# Reading an antibody interface on Spx, side chain by side chain

A single phenylalanine sits in a loop amid the lysines, glutamates and glutamines of a largely polar site on Spx, a transcriptional regulator from Bacillota. The binder is an antibody Fv, with residues numbered sequentially along each chain. All structures and outcomes here come from computer predictions of the interface, with nothing measured.

Target sequence: MVVLYNYPGCASGRKAKKWLSDHQIQYKEKDISKVFLTKKEIQNLLAKTENGTEDIISNKSNVYKKEESRINDLSISQLIKLIQEQPTILKRPIIINRDKMVVGYDEDELTIIIPKEKRARSTEINYHII

Starting binder: VH: QVQLLESGAELARPGASVKLSCKASGYTFADSLMQWVRQRPGQGLEWIGAINPGSGNARYSQKFKGKATLTADTSSSTASMQLSSLASEDSAVYYCARLLTTDAYWGQGTSVTVSS VL: DIQMTQSPSSLSASLGGKVTITCKANQDVHDLLAWYQHKPGKGPRLLIYYANKLQSGISSRFSGSGSGRDYSFSISNLEPEDAATYYCLQLESEELTFGGGTKLEIK

Backbone model:
């Protein structure tokens, strides 16, 4: 099951949802402004980073600007708590399929992580996944 | 400068409800949780719950479920707590607070007195 | 839910002395522990965060240590203004928990 972590009003989030719908991909959306992220969810995101925490931490966010001087020295537990406390520090959207993650809207990356058979003809699959 | 300004003291009868407010300034209200903490006379600090102002979602200490209801209005940067079915043990000072792991900002406290 | 056992509940000490207060959690809080000072008529004041980090503007007479489930807080070279109630706070869980508090008197 593809999971989309998003925030309402995010342009890249809207593009990602449209791409998934156009390609008949079943997904569950989690609005990070409406839910408390669990420790396990955040651990799962961090485990999928390739270049460390900068993969999922938005340097444009107000939270990052305030925490910038200490963020690179945080332990994993401390970082998880910061994300739980102020989830707008996360880049958006974050799209998960099994062991793969795409951060932001990137068509080439999305094509790679989504199984070919799940991107089958739009009229057959899309209408069963609502 | 972060400031949390709480509403004024409340005097209530048993069984009534009160609504306390907390106006935030000096930061982006929707970016972090707002916490509520109680201290009864001669007692320690007790965590009541927290609200995510962006979503309106709240979590409560088990002790305060059914007693406290947390809301937030992002247009006015105001968090509120309604205390229902007041009893004498609800007489306390109530704080709103922004309790981050690395930082803390507290309101001045609102006294609630429940007496017949 | 995480319970914090703080001890002692009260203590009395002399100017220039040193005191140590402890908090024990019923499960690992991963150094997500803070120490607060609370005086009557004022809001609580954060002293120590991440178990052992001194908050900006706080005297180095205050210190914290510990890990896992066992944490300590100390005040050295006691001054009259140190008379207060002190609390630990765990922030590991989404439901925050204060210790029971320690009332410090300076004789």
């Amino acid at each position: 099951m593809v999971v989309l972590y998003n925030y309402p009003g995010c342009a890249s989030g809207r593009k990602a949802k449209k791409w998934l719908s156009d390609h008949q991909i079943q997904y569950k959306e989690k609005d990070i402004s409406k839910v408390f992220l669990t420790k396990k969810e955040i651990q799962n995101l961090l485990a999928k980073t390739e270049n460390g925490t900068e993969d999922i931490i938005s340097n444009k966010s107000n939270v990052y600007k305030k925490e910038e001087s200490r963020i690179n020295d945080l332990s994993i537990s401390q970082l998880i708590k910061l994300i739980q406390e102020q989830p707008t520090i996360l880049k958006r959207p974050i799209i998960i399929n099994r062991d793969k993650m795409v951060v932001g809207y990137d068509e080439d990356e999305l094509t790679i992580i989504i199984p070919k058979e799940k991107r089958a003809r739009s009229t057959e699959i899309n209408y069963h996944i609502i | 400068q972060v400031q949390l300004l709480e509403s004024g003291a409340e005097l209530a009868r048993p069984g009534a409800s009160v609504k306390l407010s907390c106006k935030a300034s000096g930061y982006t209200f929707a970016d972090s949780l707002m916490q509520w903490v109680r201290q009864r006379p001669g007692q320690g600090l007790e965590w009541i719950g927290a609200i995510n102002p962006g979503s309106g979602n709240a979590r409560y200490s088990q002790k305060f479920k059914g007693k406290a209801t947390l809301t937030a209005d992002t247009s006015s940067s105001t968090a509120s707590m309604q205390l229902s079915s007041l009893a004498s043990e609800d007489s306390a000072v109530y704080y709103c607070a922004r309790l981050l792991t690395t930082d803390a900002y507290w309101g001045q406290g609102t006294s609630v007195t429940v007496s017949s | 839910d995480i319970q914090m056992t703080q001890s002692p509940s009260s203590l009395s000490a002399s100017l220039g002395g040193k005191v140590t207060i402890t908090c024990k959690a019923n499960q690992d809080v991963h150094d997500l522990l803070a120490w607060y000072q609370h005086k009557p008529g004022k809001g609580p004041r954060l002293l120590i965060y991440y178990a052992n980090k001194l908050q900006s503007g706080i005297s180095s007479r205050f210190s914290g240590s510990g890990s896992g489930r066992d944490y300590s807080f100390s005040i050295s070279n006691l001054e009259p203004e140190d008379a207060a109630t002190y609390y630990c706070l765990q922030l590991e869980s989404e439901e925050l928990t204060f210790g029971g508090g320690t009332k410090l008197e300076i004789k």

Binder residues are marked heavy or light, and the rest belong to Spx. Each mutant is compared with the parent sequence, the best design up to that point.

## Heavy L100D

Heavy Leu100, in CDR-H3, rests against Glu85. Going by predicted binding, is L100D one to keep or toss?

Either: binding looks unaffected, so the parent sequence stays. Heavy Asp100 brings a like charge near Glu85, while light Glu94 gains a hydrogen bond to Gln84, which may offset the repulsion.

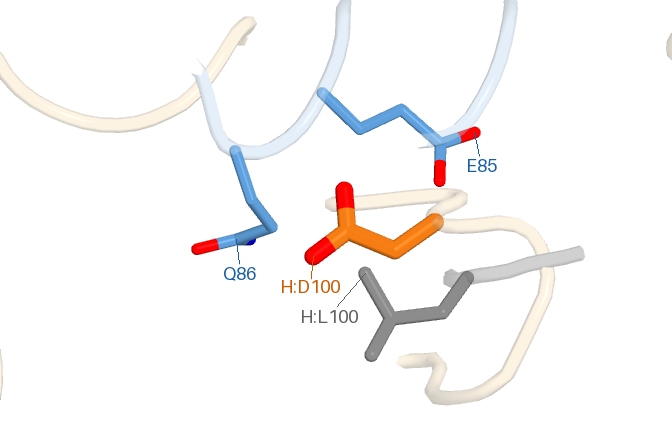
Heavy L100D near Glu85 and Gln86, with the old side chain gray, the new one orange and target residues blue. These views use one predicted model apiece and draw its polar contacts as dashes; the text follows the consensus of the predictions, so the two can differ.

## Light L32Y and E92N

Light Leu32 lies against helical Ser77, Gln78 and Lys81, and light Glu92 forms a salt bridge with Lys39. Could L32Y with E92N give a tighter predicted hold?

No, a far looser one, with no reliable docking arrangement. Tyrosine may fit the helix poorly and asparagine cannot supply the salt bridge, but their effects cannot be separated.

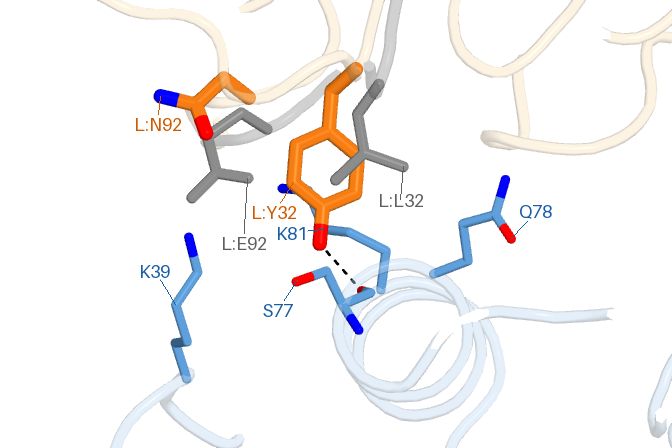
Light L32Y and E92N with Lys39, Ser77, Gln78 and Lys81.

## Heavy L100I, light Y50W and S93M

Heavy Leu100 meets Glu85, light Tyr50 leans on Leu74 and Gln78, and the light Ser93 backbone hydrogen-bonds to Lys81. Do these substitutions compromise modelled binding?

Yes, severely, and the mutant cannot be placed with confidence. Tryptophan and methionine both add bulk, so crowding is plausible, though no single substitution can be blamed.

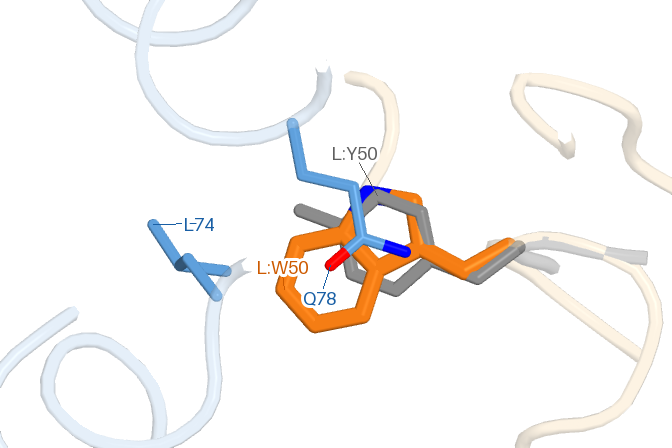
Light Y50W beside Leu74 and Gln78.

## Light L91Y

Light Leu91, in CDR-L3, hydrogen-bonds to Lys81 through its backbone. Should L91Y be considered a predicted downgrade?

Yes, a large one, leaving no dependable pose. Tyrosine has the same backbone atoms, so the leucine side chain may be what holds the loop in position.

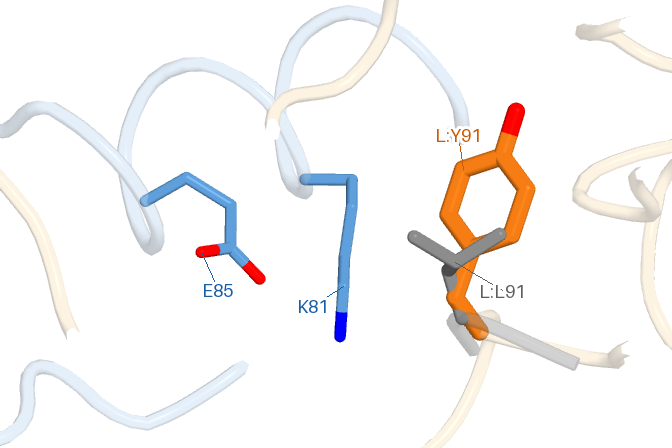
Light L91Y near Lys81 and Glu85.

## Heavy N52T, light L32Q and L96E

Heavy Asn52 grazes Phe36, light Leu32 covers Ser77, Gln78 and Lys81, and light Leu96 brushes Lys81. Should we expect these substitutions to leave binding intact or change it?

They change it much for the worse in the prediction, and no convincing complex emerges. Trading leucines for polar side chains may remove useful packing, but the cause is not isolated.

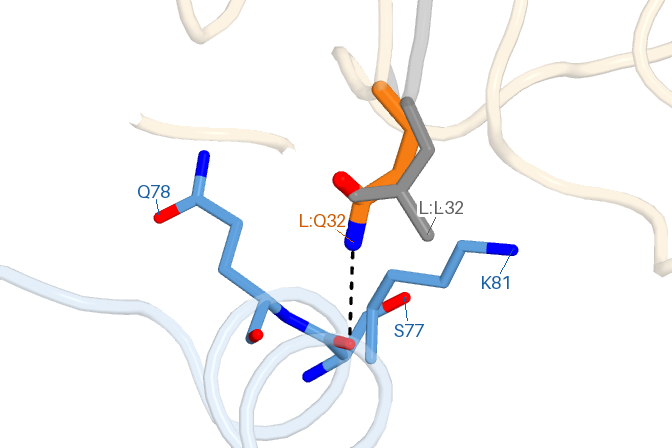
Light L32Q with Ser77, Gln78 and Lys81.

## Heavy L33W and S55D, light Y50K

Heavy Leu33 sits against Phe36, heavy Ser55 skims Lys34, and light Tyr50 contacts Leu74 and Gln78. On computed binding, keep or toss?

Toss: binding worsens sharply and the pose becomes uncertain. Tryptophan may be too large at heavy 33, or lysine a poor replacement for the ring against Leu74. Heavy Asp55 could also contribute.

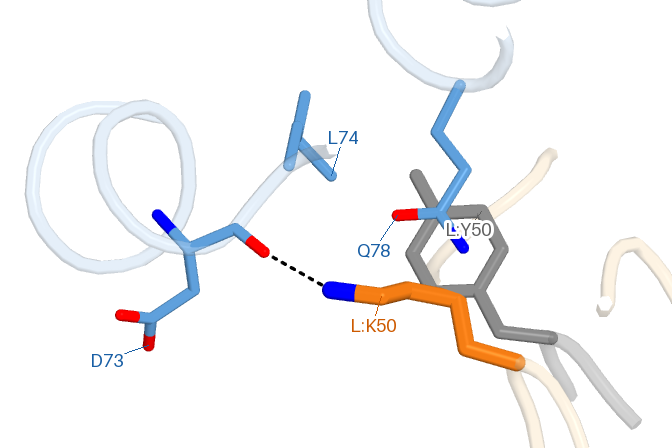
Light Y50K near Asp73, Leu74 and Gln78.

## Heavy G54A and T102N

Heavy Gly54 lies at the edge of contact with Ser33, and heavy Thr102 nestles against Arg70. Could G54A with T102N tighten the predicted hold?

No, it loosens, and the placement is unreliable. Alanine may restrict a turn that needs glycine, or asparagine may fit Arg70 less well than threonine.

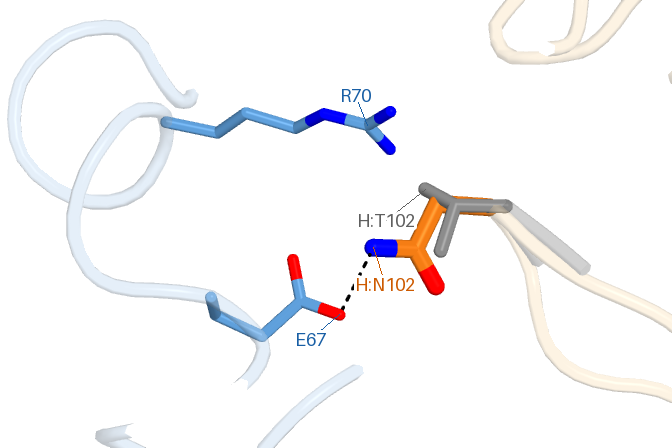
Heavy T102N near Glu67 and Arg70.

## Light L91D

The backbone of light Leu91 bonds to Lys81. Does L91D, which offers that lysine an opposite charge, compromise predicted binding?

Yes, greatly, with no trustworthy pose. Since both a large aromatic and a small acid fare badly here, leucine's shape and hydrophobicity probably support the loop.

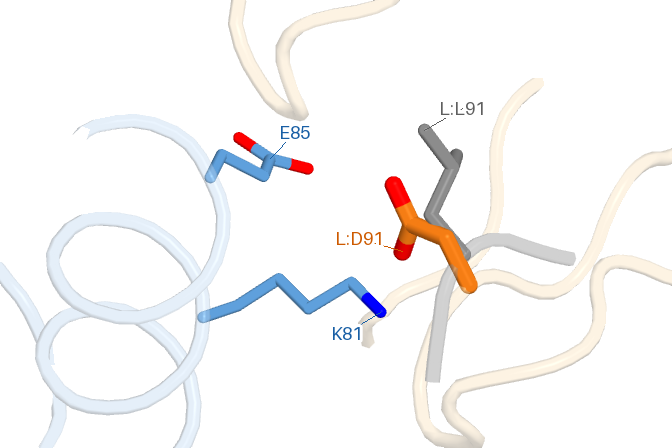
Light L91D near Lys81 and Glu85.

## Heavy T101S

Heavy Thr101 hydrogen-bonds to Glu85 through both backbone and side chain. Is T101S a downgrade in the model?

No, an upgrade, and this mutant becomes the parent sequence. Serine keeps the same bonds to Glu85, so the contacts do not explain the gain. Losing the methyl group may let the hydroxyl settle more comfortably.

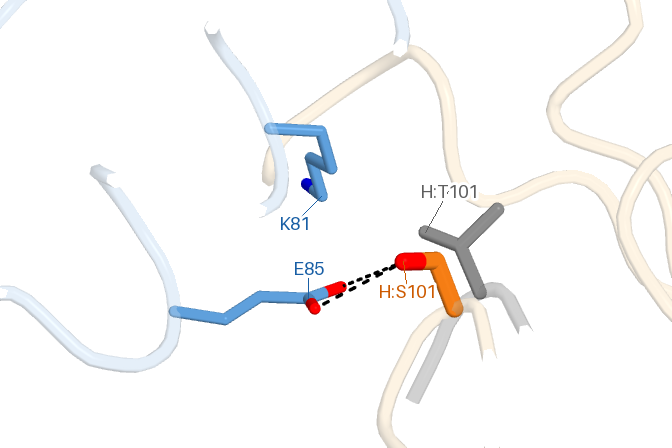
Heavy T101S with Lys81 and Glu85.

## Light Y49F and E94A

Light Tyr49, in the framework, only grazes Arg70, as light Glu94 does Gln84. Should we expect Y49F with E94A to leave binding intact or change it?

Predicted binding stays intact, and neither is carried forward. Light Phe49 settles against Arg70 and light Ala94 brushes Lys81, while heavy Arg59 loses its packing with Phe36. Gain and loss may cancel.

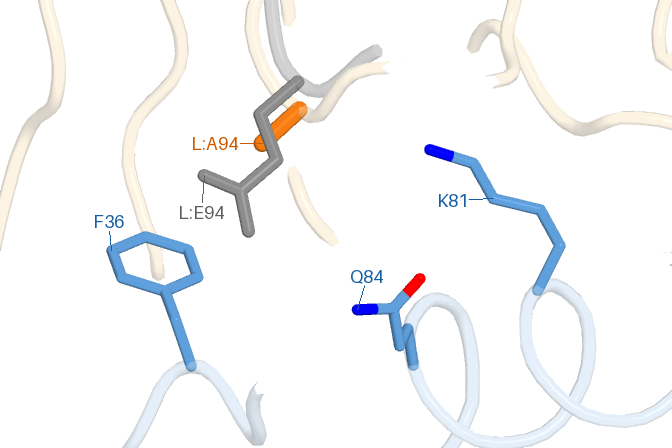
Light E94A with Phe36, Lys81 and Gln84.

## Heavy L100R, light S93G and L96Y

Heavy Leu100 now rests on Glu85 and Gln86, the light Ser93 backbone bonds to Lys81, and light Leu96 has no consistent target contact. For predicted binding, keep or toss?

Keep: binding improves, and all three enter the parent sequence. Heavy Arg100 retains the packing and adds a hydrogen bond to Gln86, despite nearing the like-charged Lys66. Light Gly93 and Tyr96 only skim Lys81, and heavy Ser55 trades packing against Lys34 for a backbone-to-backbone bond. Arginine's long stem and polar tip plausibly suit this spot, but the credit belongs to the group.

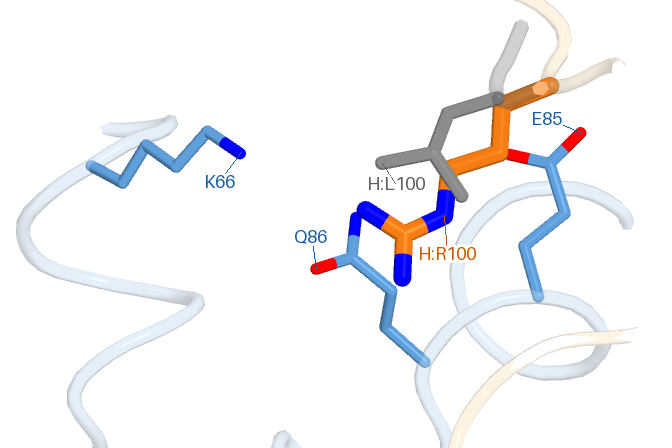
Heavy L100R with Lys66, Glu85 and Gln86.

## Light G93A

Light Gly93 makes faint contact with Lys81. Could G93A give a tighter computed hold?

No, the hold stays similar, and glycine remains. Alanine touches Lys81 just as faintly, and the heavy Ser55 backbone bond to Lys34 disappears. There appears to be room for a methyl group but little for it to do.

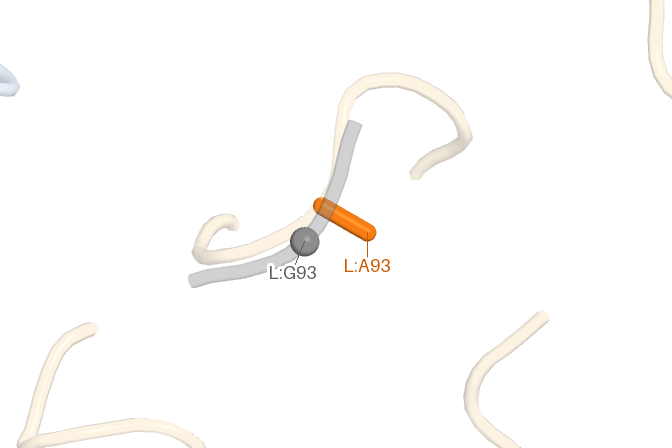
Light G93A, with no target residue close enough to draw.

## Heavy L33V and S55G

Heavy Leu33 presses against Phe36, and heavy Ser55 shares a backbone hydrogen bond with Lys34. Does L33V with S55G compromise predicted binding?

No, it is a large improvement, and both join the parent sequence. The pose shifts: heavy Val33 now lies against Glu85 and bonds to it backbone to backbone, while heavy Gly55 merely brushes Ser33 and Lys34. Heavy Asp31 gains contact with Val63 and a hydrogen bond to Thr88, heavy Asn52 meets Lys34, and light Tyr49 lets go of Arg70. Smaller side chains may let the heavy loops seat closer, though neither substitution is tested alone.

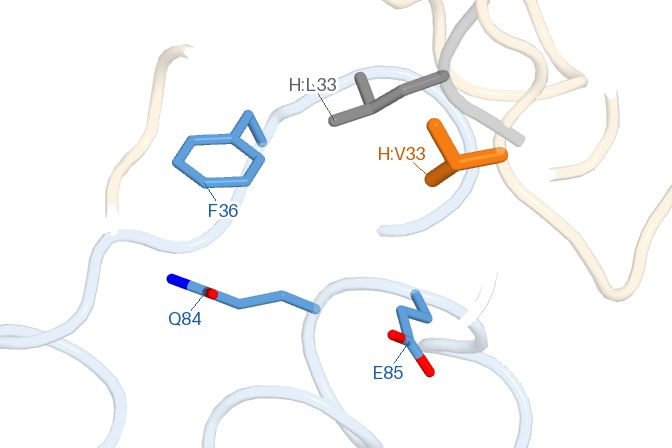
Heavy L33V with Phe36, Gln84 and Glu85.

## Heavy L99K and light Y49D

Heavy Leu99 is marginally in touch with Glu85, and light Tyr49 with Arg70. Should this mutant count as a predicted downgrade?

No, it is essentially a lateral move and is not adopted. Heavy Lys99 forms a salt bridge with Glu85, and light Asp49 finds no lasting partner. Heavy Arg100 and Ser101 turn toward Lys66 and Glu67, giving up contacts with Glu85 and Gln86. The salt bridge seems to replace existing interactions rather than add to them.

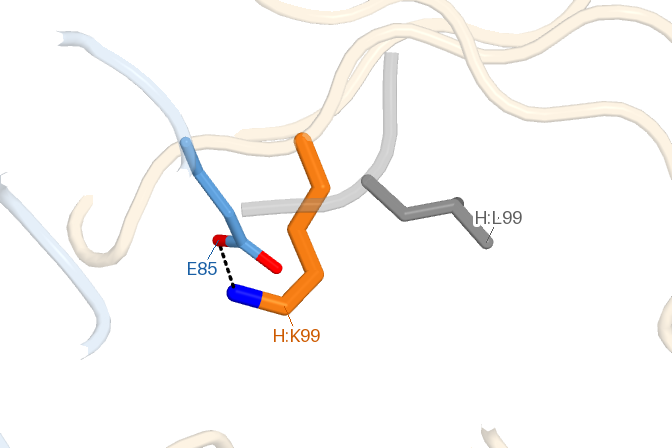
Heavy L99K near Glu85, with the old binder laid onto the new pose.

## Heavy V33F

Heavy Val33 rests against Glu85 and bonds to its backbone. Should we expect V33F to leave binding intact or change it?

Modelled binding changes for the worse, so valine stays. Heavy Phe33 turns to Phe36, as do heavy Asn52 and Asn57. Lost are the position's Glu85 contacts, the hold of heavy Asp31 on Val63 and Thr88, and the heavy Gly54 backbone bond to Ser33. Bulk here probably prevents the closer seating, which fits the leucine and tryptophan results too.

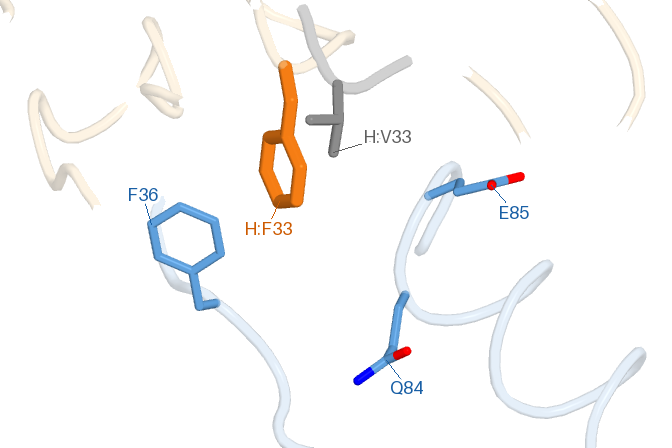
Heavy V33F with Phe36, Gln84 and Glu85.

## Heavy D31R

Heavy Asp31 touches Val63 and hydrogen-bonds to Thr88. Judged by predicted binding, is D31R one to keep or toss?

Toss: binding worsens. Heavy Arg31 reaches Tyr7, packing and hydrogen-bonding there, while heavy Asn52 meets Phe36 and light Tyr49 bonds to Arg70. However, heavy Val33 loses Glu85, and heavy Gly54 loses its backbone bond to Ser33. The long, positive side chain seems to displace the loops from their better fit.

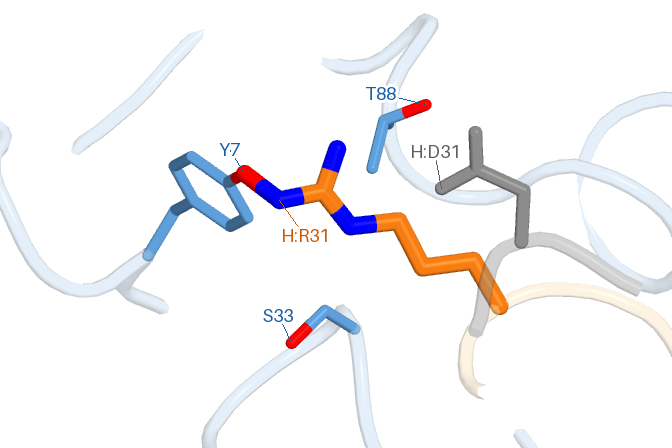
Heavy D31R with Tyr7, Ser33 and Thr88, the old binder laid onto the new pose.

## What Spx wants from a binder

The best design carries heavy L33V, S55G, L100R and T101S with light S93G and L96Y. It is predicted to bind far better than the start, with a confidently modelled interface.

Final binder: VH: QVQLLESGAELARPGASVKLSCKASGYTFADSVMQWVRQRPGQGLEWIGAINPGGGNARYSQKFKGKATLTADTSSSTASMQLSSLASEDSAVYYCARLRSTDAYWGQGTSVTVSS VL: DIQMTQSPSSLSASLGGKVTITCKANQDVHDLLAWYQHKPGKGPRLLIYYANKLQSGISSRFSGSGSGRDYSFSISNLEPEDAATYYCLQLEGEEYTFGGGTKLEIK

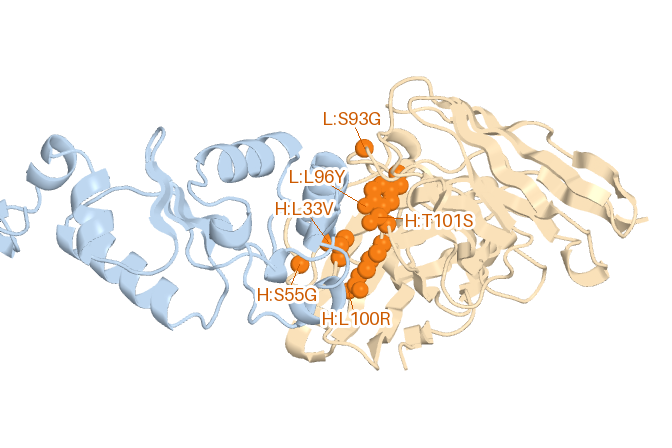
The whole final complex, with the target pale blue, the binder pale orange and side chains that differ from the start as orange spheres.

The predictions favor a close fit around Glu85: compact valine at heavy 33, a small hydroxyl at heavy 101, and arginine at heavy 100 reaching Gln86. They also favor a short acid at heavy 31 beside Thr88. Heavy Asn52 and Gly54 bond to the backbone of the Ile32 to Val35 loop, heavy Thr102 holds Arg70, and heavy Arg59 and light Glu94 rest against Phe36.

On the light chain, the predictions favor leucine at 91, whose backbone joins that of Gly93 in bonding to Lys81. Light Leu32 and Tyr50 along the helix and Glu92 opposite Lys39 also look worth preserving, although they are only changed alongside other residues.

The substitutions to avoid are aromatic bulk at heavy 33, arginine at heavy 31, and tyrosine or aspartate at light 91. In these models, a new salt bridge or more packing against Phe36 brings no gain when it costs the established hydrogen bonds around Glu85.